# Side-chain replacements in a minibinder against a HalOD1 domain

A helical tyrosine, flanked by a phenylalanine and surrounded by prolines, leucines and acidic residues, marked the site studied on the HalOD1 output domain-containing protein of Halegenticoccus soli. All structures and binding effects described here were predicted by computation, and none was measured.

Target sequence: MTTEETPRESDPSRYRLRPFELPSEGVYFAVAAAKNCSPLELQPLDVAIDPDALDALFRSDRGAEALRLTFRYCGREVVVSPDEIRVCDRRAAEPEPVDD

Starting sequence of the 94-residue minibinder: SNAKYLSLANRRGKYREKVQKLREKIIELKEKVLELKKASSEDAEELREEIEEMIEELKEEIEEVEKESGGSSLAFKSVKAELRVIIKMFNALQ

Co-folded model of the target and the binder:
Amino acid sequence: MTTEETPRESDPSRYRLRPFELPSEGVYFAVAAAKNCSPLELQPLDVAIDPDALDALFRSDRGAEALRLTFRYCGREVVVSPDEIRVCDRRAAEPEPVDD
Amino acid sequence: SNAKYLSLANRRGKYREKVQKLREKIIELKEKVLELKKASSEDAEELREEIEEMIEELKEEIEEVEKESGGSSLAFKSVKAELRVIIKMFNALQ
């Protein structure tokens, strides 16, 4: 029995990719939804990842059902899978490296 | 084969200029779409016509750059992705 948290900072936001929607398009909408802003207000995706490479990676005919790609964008951790994009609420100020 | 290298450098310079212009037009287009969201019904029709014209111009310029490209930059790839997002948002406002 795991009461998955309702912490404001770590709730994942899930975005289902629509038909015809490329991951590079979906990331804008997914992150905007998580940040409660317009996709037009976000930094260009190329600051975080090559949009064509992202799209090519997930466009393969059938070979990548378990594929997951994780990157940081607009202060969030973004996880792309073949049919879903998850956006973690963690801030860009990731924990500083833990010294010994 | 210095002429080959000079020709390649010249194409690279023109490519960078065209991509920079595309980025500027994307920014202007984003501003117009955001303005449309806030526009009165009286102003909206003029903004829609302007946005449609800007979109068509951008599509033509993007196609031209793709045909003439000796290479592909991250900025150009982002311009294409951003335009697709802008078009989806613009269509949703209709």

The binder met the target mainly through its third helix, with the first helix reaching target Leu40 and Asp46. Each design was made from the best one so far, called the reference, and compared with it.

## 1. Histidine in place of Ser78

Binder Ser78, on the third helix, lay against target Asp46 and hydrogen-bonded to it. Relative to the reference, histidine made a far poorer predicted binder. No reliable bound arrangement emerged, so the cause was uncertain, although the rigid ring may have fitted badly here.

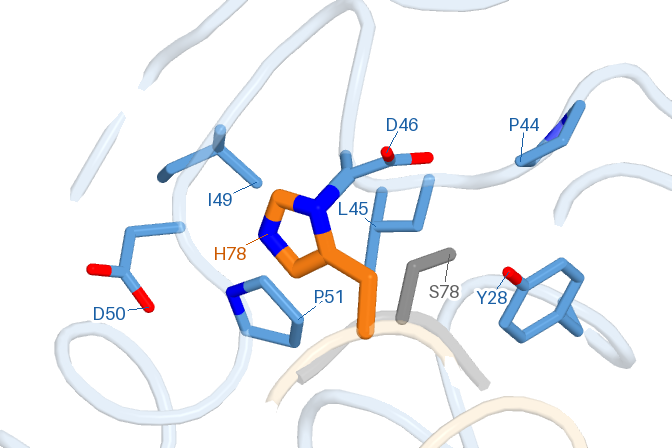
Histidine (orange) in place of binder Ser78 (gray), with target residues in blue, including Pro44, Asp46 and Pro51. Each close-up shows one of several predicted models, with close polar atoms joined by dashes; the discussion ignores those that don't recur across predictions.

## 2. Alanine in place of Glu82

One turn along, binder Glu82 rested on target Tyr28 and Pro44. With alanine, the predicted interface became much weaker. The complex could not be modelled with confidence, but a methyl group was probably too short to cover those two rings.

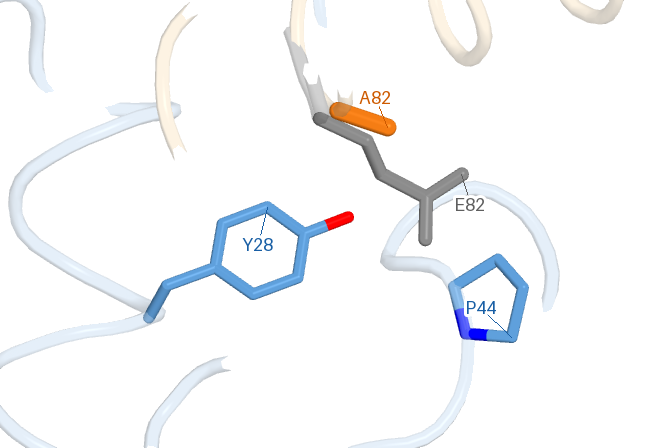
Alanine in place of binder Glu82, overlaid on the earlier design's pose, with target Tyr28 and Pro44.

## 3. Arginine in place of Leu74

Binder Leu74, early in the third helix, touched target Asp50. The predicted outcome for arginine was essentially no change in affinity. It contacted target Asp46, Ile49 and Asp50 and hydrogen-bonded to the Asp46 backbone. Exposure to water and the cost of ordering a flexible chain may have offset these additions.

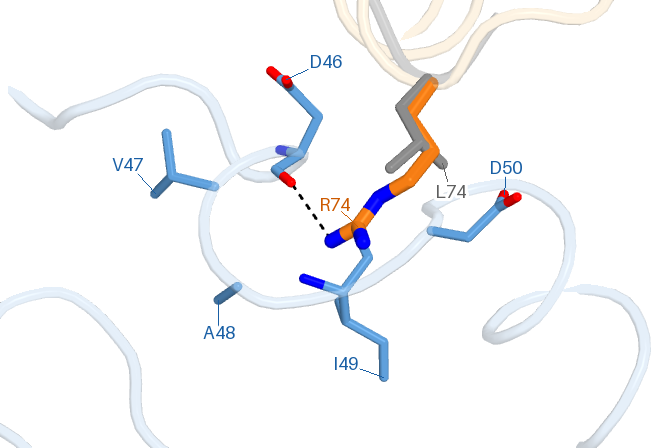
Arginine in place of binder Leu74, with target Asp46 through Asp50.

## 4. Methionine in place of Arg84

Binder Arg84 formed salt bridges with target Glu25 and Asp55, hydrogen-bonded to Ser24, and lay against Leu22 and Glu25. Methionine left the predicted hold on the target looser. Only the packing against Glu25 survived, suggesting that this acidic patch needed charge and hydrogen-bond donors as well as length.

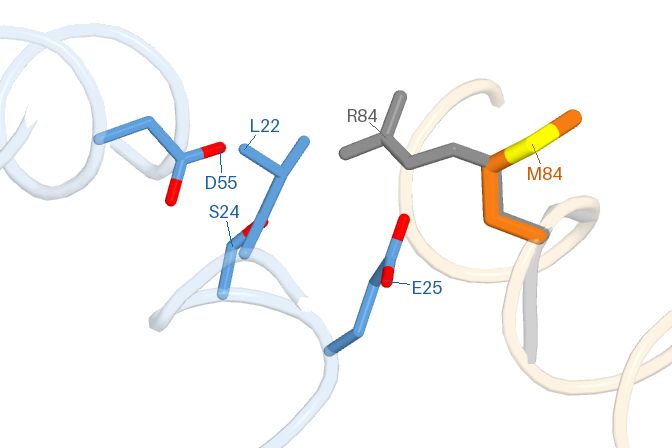
Methionine in place of binder Arg84, with target Leu22, Ser24, Glu25 and Asp55.

## 5. Alanine in place of Lys77

Binder Lys77, also on the third helix, touched target Asp50 and Asp52 and made a salt bridge with Asp50. Alanine appeared to help predicted binding, and this design became the reference. The methyl group sat against target Pro51 and Asp52. The salt bridge was evidently dispensable, although the contacts did not explain the gain.

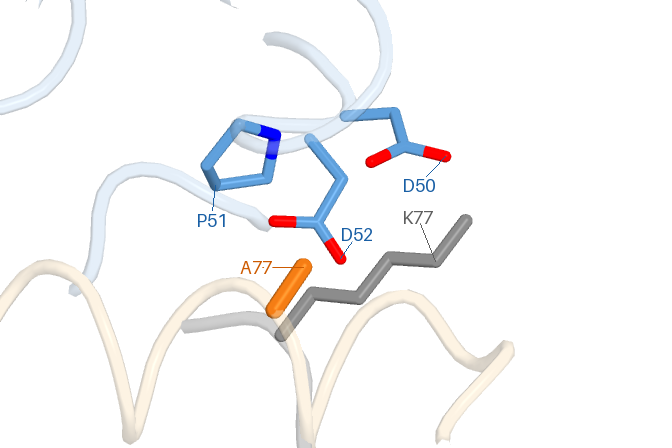
Alanine in place of binder Lys77, with target Asp50, Pro51 and Asp52.

## 6. Histidine in place of Arg84

Binder Arg84 linked target Glu25 and Asp55 through salt bridges and also reached Leu22 and Ser24. Against the reference, histidine gave a far poorer predicted binder. It touched and hydrogen-bonded to Glu25 alone. Being shorter and mostly uncharged, it probably could not sustain the network, which methionine had also failed to preserve.

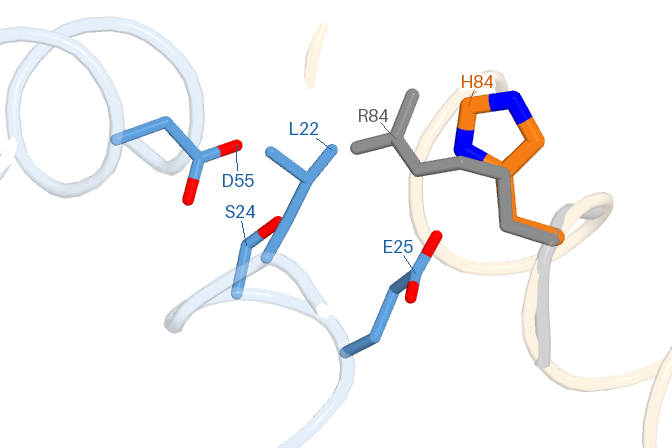
Histidine in place of binder Arg84, with target Leu22, Ser24, Glu25 and Asp55.

## 7. Leucine in place of Lys88

Binder Lys88, late in the third helix, lay on target Phe29 and formed salt bridges with Glu21 and Glu25. Under this replacement, the modelled interface became weaker. Leucine kept the Phe29 contact but lost both bridges. Lysine likely suited the position because its carbon chain met the ring while its charged tip met the acids.

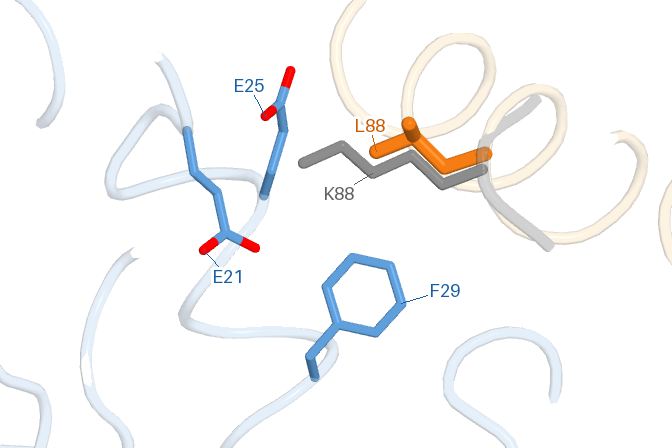
Leucine in place of binder Lys88, with target Glu21, Glu25 and Phe29.

## 8. Valine in place of Met89

Binder Met89 contacted a nonpolar patch formed by target Phe29, Pro39 and Leu40. The prediction for valine was a gain of affinity, and the replacement was carried forward. Valine retained all three partners. Binder Val85 also reached target Pro39 and binder Ile86 reached target Leu40, while binder Glu82 lost its contact with target Tyr28. The compact side chain may have let the helix settle closer to the patch.

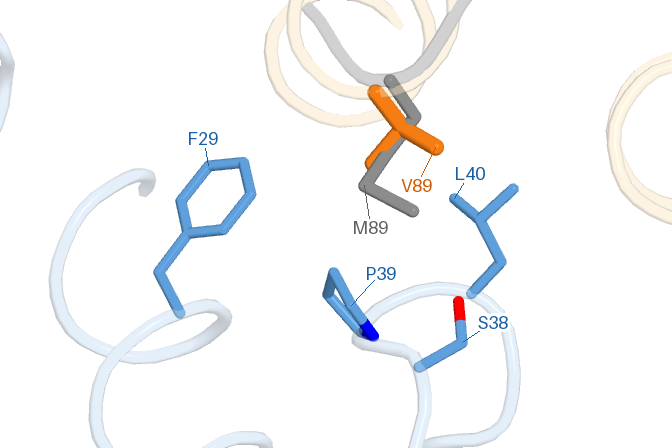
Valine in place of binder Met89, with target Phe29, Pro39 and Leu40.

## 9. Arginine in place of Ser78

Binder Ser78 contacted only target Asp46, to which it hydrogen-bonded. Arginine left the predicted hold about as it was. It formed a salt bridge with Asp46 and touched target Pro44, but binder Glu82 lost Pro44 and binder Val85 lost target Glu25, so gains and losses may have cancelled. Tolerance of arginine argued against size alone as the trouble with histidine.

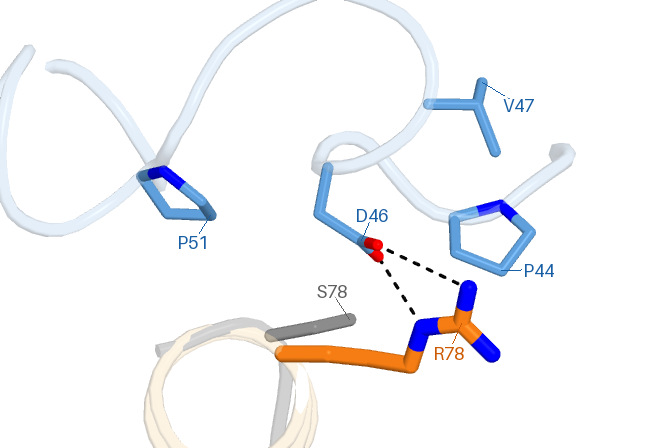
Arginine in place of binder Ser78, with target Pro44, Asp46 and Pro51.

## 10. Leucine in place of Ala81

Binder Ala81, in the middle of the third helix, touched only target Pro51. Leucine appeared to help predicted binding, and the design became the new reference. It reached target Ser24, Glu25, Tyr28, Leu45 and Pro51, and binder Glu82 gained a hydrogen bond to Tyr28. Filling a partly nonpolar hollow probably outweighed the losses: binder Ala77 drew away from target Pro51 and Asp52, and binder Lys80 lost a salt bridge with Asp52.

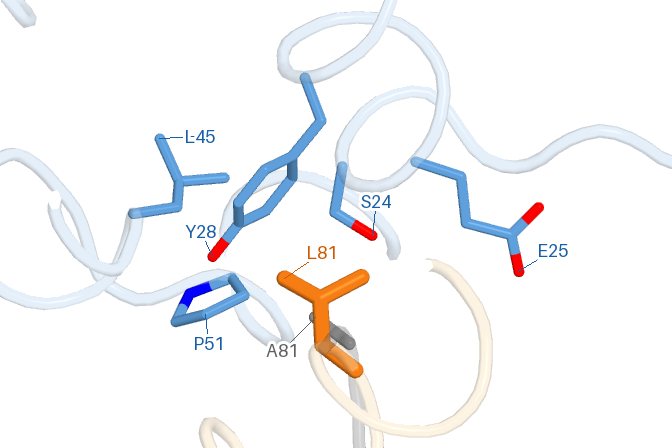
Leucine in place of binder Ala81, with target Ser24, Glu25, Tyr28, Leu45 and Pro51.

## 11. Arginine in place of Ala77

Binder Ala77 now only grazed target Asp52. Relative to the reference, arginine made a roughly equivalent binder in the prediction. It formed salt bridges with target Asp50 and Asp52, while binder Leu81 lost contact with target Leu45. As with the original lysine, pairing with these aspartates brought no evident advantage, perhaps because water served them equally well.

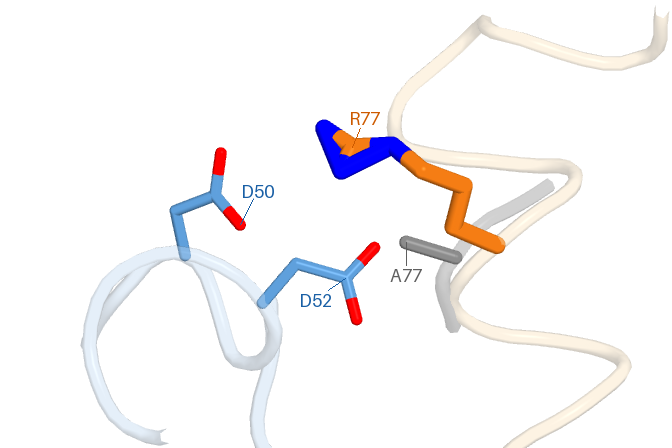
Arginine in place of binder Ala77, with target Asp50 and Asp52.

## 12. Methionine in place of Glu82

Binder Glu82 hydrogen-bonded to target Tyr28 and rested on both Tyr28 and Pro44. With methionine, the interface was predicted to weaken. It kept only the Tyr28 packing. Binder Arg84 gained packing against target Glu25, but binder Leu34 lost target Glu41 and binder Ile86 lost target Leu40. Together with the alanine result, this suggested that both the reach and the polar tip of glutamate mattered.

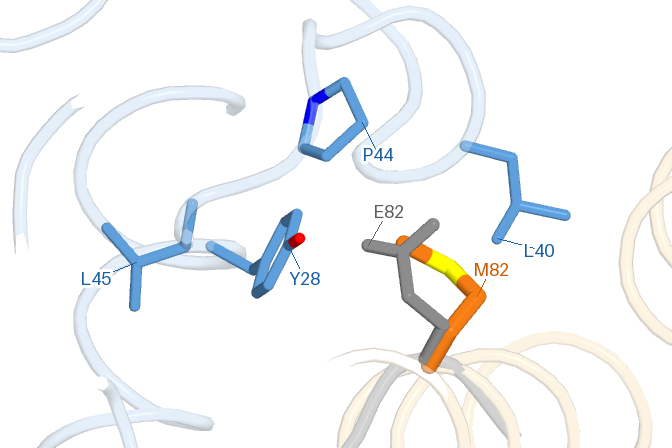
Methionine in place of binder Glu82, with target Tyr28, Leu40, Pro44 and Leu45.

## 13. Lysine in place of Val85

Binder Val85 sat against the rings of target Tyr28 and Phe29. Lysine left the modelled hold much looser. It touched target Tyr28, Pro39 and Leu40 and hydrogen-bonded to the Pro39 backbone, and binder Ala77 regained target Asp52. However, binder positions 85 and 89 both lost target Phe29, and binder Leu34 lost target Glu41. A charge in this nonpolar center probably disrupted the packing.

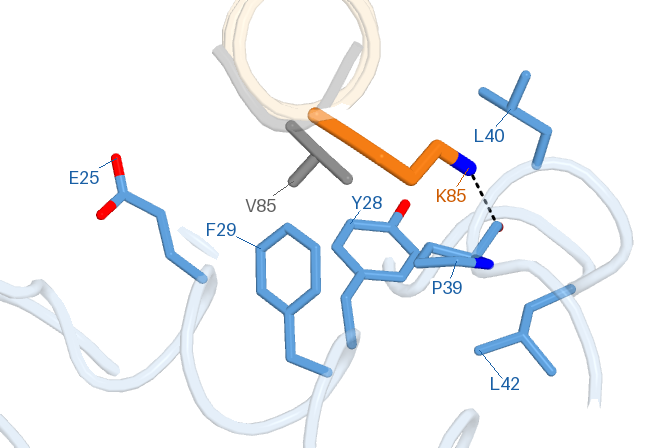
Lysine in place of binder Val85, with target Tyr28, Phe29, Pro39 and Leu40.

## 14. Valine in place of Ala77

Binder Ala77 made only marginal contact with target Asp52. Valine appeared neutral for predicted binding. It lay against target Pro51 and Asp52, but the added surface was presumably too peripheral to matter.

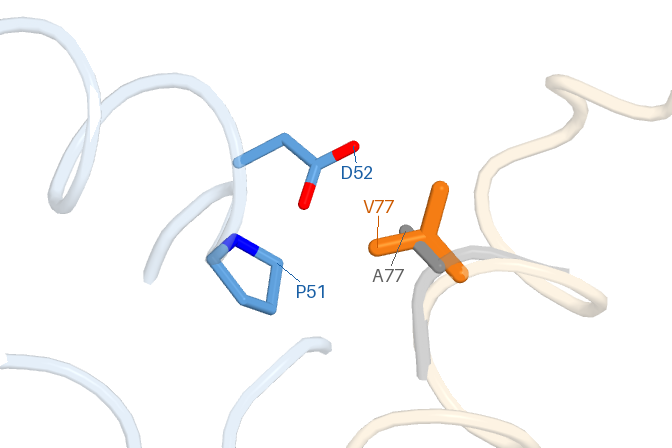
Valine in place of binder Ala77, with target Pro51 and Asp52.

## 15. Aspartate in place of Val85

Binder Val85 supplied a nonpolar surface to target Tyr28 and Phe29. For aspartate, the prediction was a large loss of affinity. No dependable placement of the binder was found. As inferred for lysine, burying a charge was probably costly, and nearby target Glu25 may have added repulsion.

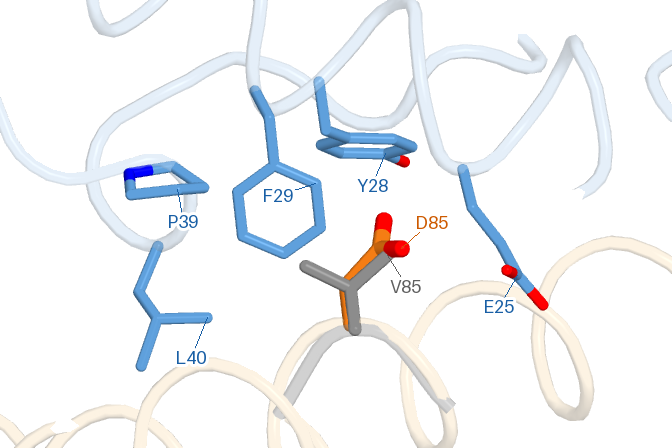
Aspartate in place of binder Val85, overlaid on the earlier design's pose, with target Glu25, Tyr28 and Phe29.

## 16. Alanine in place of Glu63

Binder Glu63, on the second helix, had no persistent contact with the target. Alanine gave a predicted binder about equal to the reference. It likewise stayed clear of the target, consistent with a position outside the interface. A salt bridge appeared between binder Arg23 and target Asp46 without evident benefit.

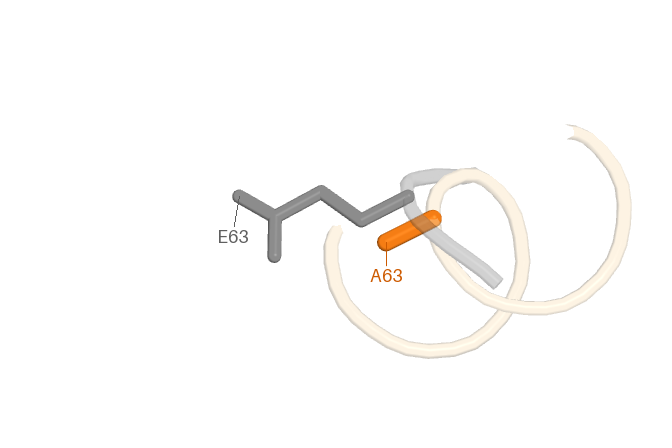
Alanine in place of binder Glu63, with no target residue close enough to be drawn.

## 17. Lysine in place of Val89

Binder Val89 rested on target Phe29, Pro39 and Leu40. Under this replacement, the computed interface became far weaker, and the bound geometry was too uncertain to assign contacts. The patch had accommodated methionine and preferred valine, so the charge of lysine, perhaps compounded by its length, was the likely difficulty.

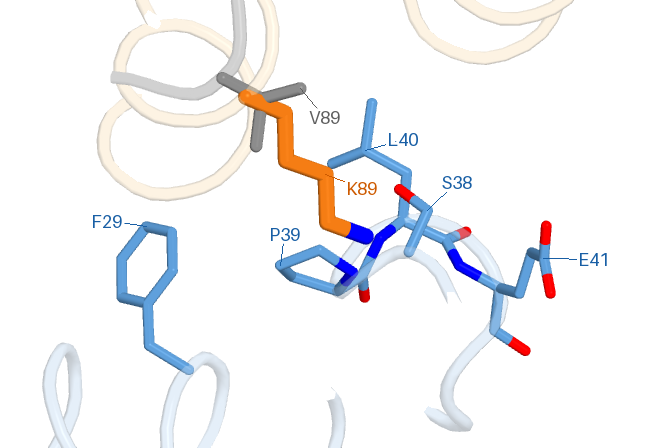
Lysine in place of binder Val89, overlaid on the earlier design's pose, with target Phe29, Pro39 and Leu40.

## 18. Glycine in place of Ser78

Binder Ser78 still touched and hydrogen-bonded to target Asp46. Glycine left the predicted hold essentially unchanged. It only brushed target Asp46 and Pro51, while binder Arg23 formed a salt bridge with Asp46, possibly in compensation. The serine hydrogen bond thus seemed dispensable, and its loss was unlikely to explain the histidine result.

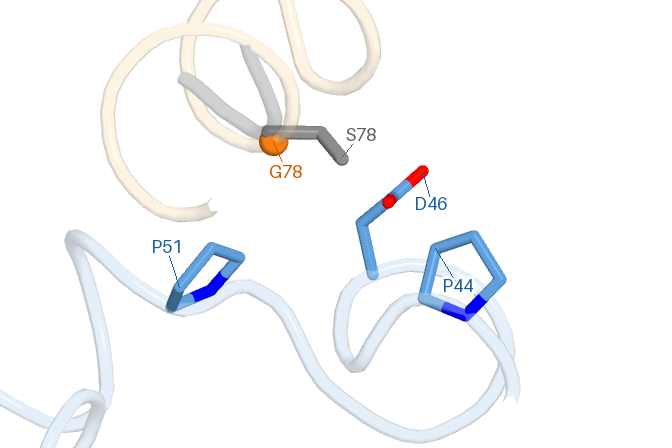
Glycine in place of binder Ser78, with target Pro44, Asp46 and Pro51.

## The final design

Design 10 was the best overall, carrying alanine in place of Lys77, leucine in place of Ala81 and valine in place of Met89. It was predicted to bind far better than the starting design, with a confidently modelled interface.

Final sequence: SNAKYLSLANRRGKYREKVQKLREKIIELKEKVLELKKASSEDAEELREEIEEMIEELKEEIEEVEKESGGSSLAFASVKLELRVIIKVFNALQ

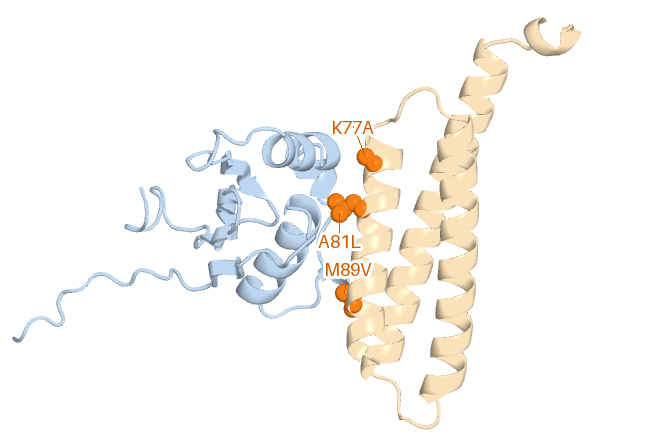
The final complex, with the target in pale blue, the binder in pale orange and the side chains that differ from the start as orange spheres.

## What the predictions favored

The predictions favored a nonpolar center on the binder's third helix: leucine at 81 in the hollow between target Tyr28, Leu45 and Pro51, valine at 85 on Tyr28 and Phe29, and compact valine at 89 on Phe29, Pro39 and Leu40. Binder Lys30, Val33, Leu34 and Ile86 also covered target Leu40, but were not varied.

Around that center, they favored specific polar partners: binder Glu82 for target Tyr28 and Pro44, binder Arg84 for target Glu25, and binder Lys88 for target Glu21, Glu25 and Phe29. Toward target Asp46, Asp50 and Asp52, added hydrogen bonds and salt bridges brought no predicted gain. There, binder position 74 accepted leucine or arginine, 77 accepted alanine, valine or arginine, and 78 accepted serine, glycine or arginine.

The choices to avoid, according to the predictions, were a charge at binder position 85, lysine at 89, histidine at 78, the original lysine at 77, and uncharged substitutes for Glu82, Arg84 or Lys88.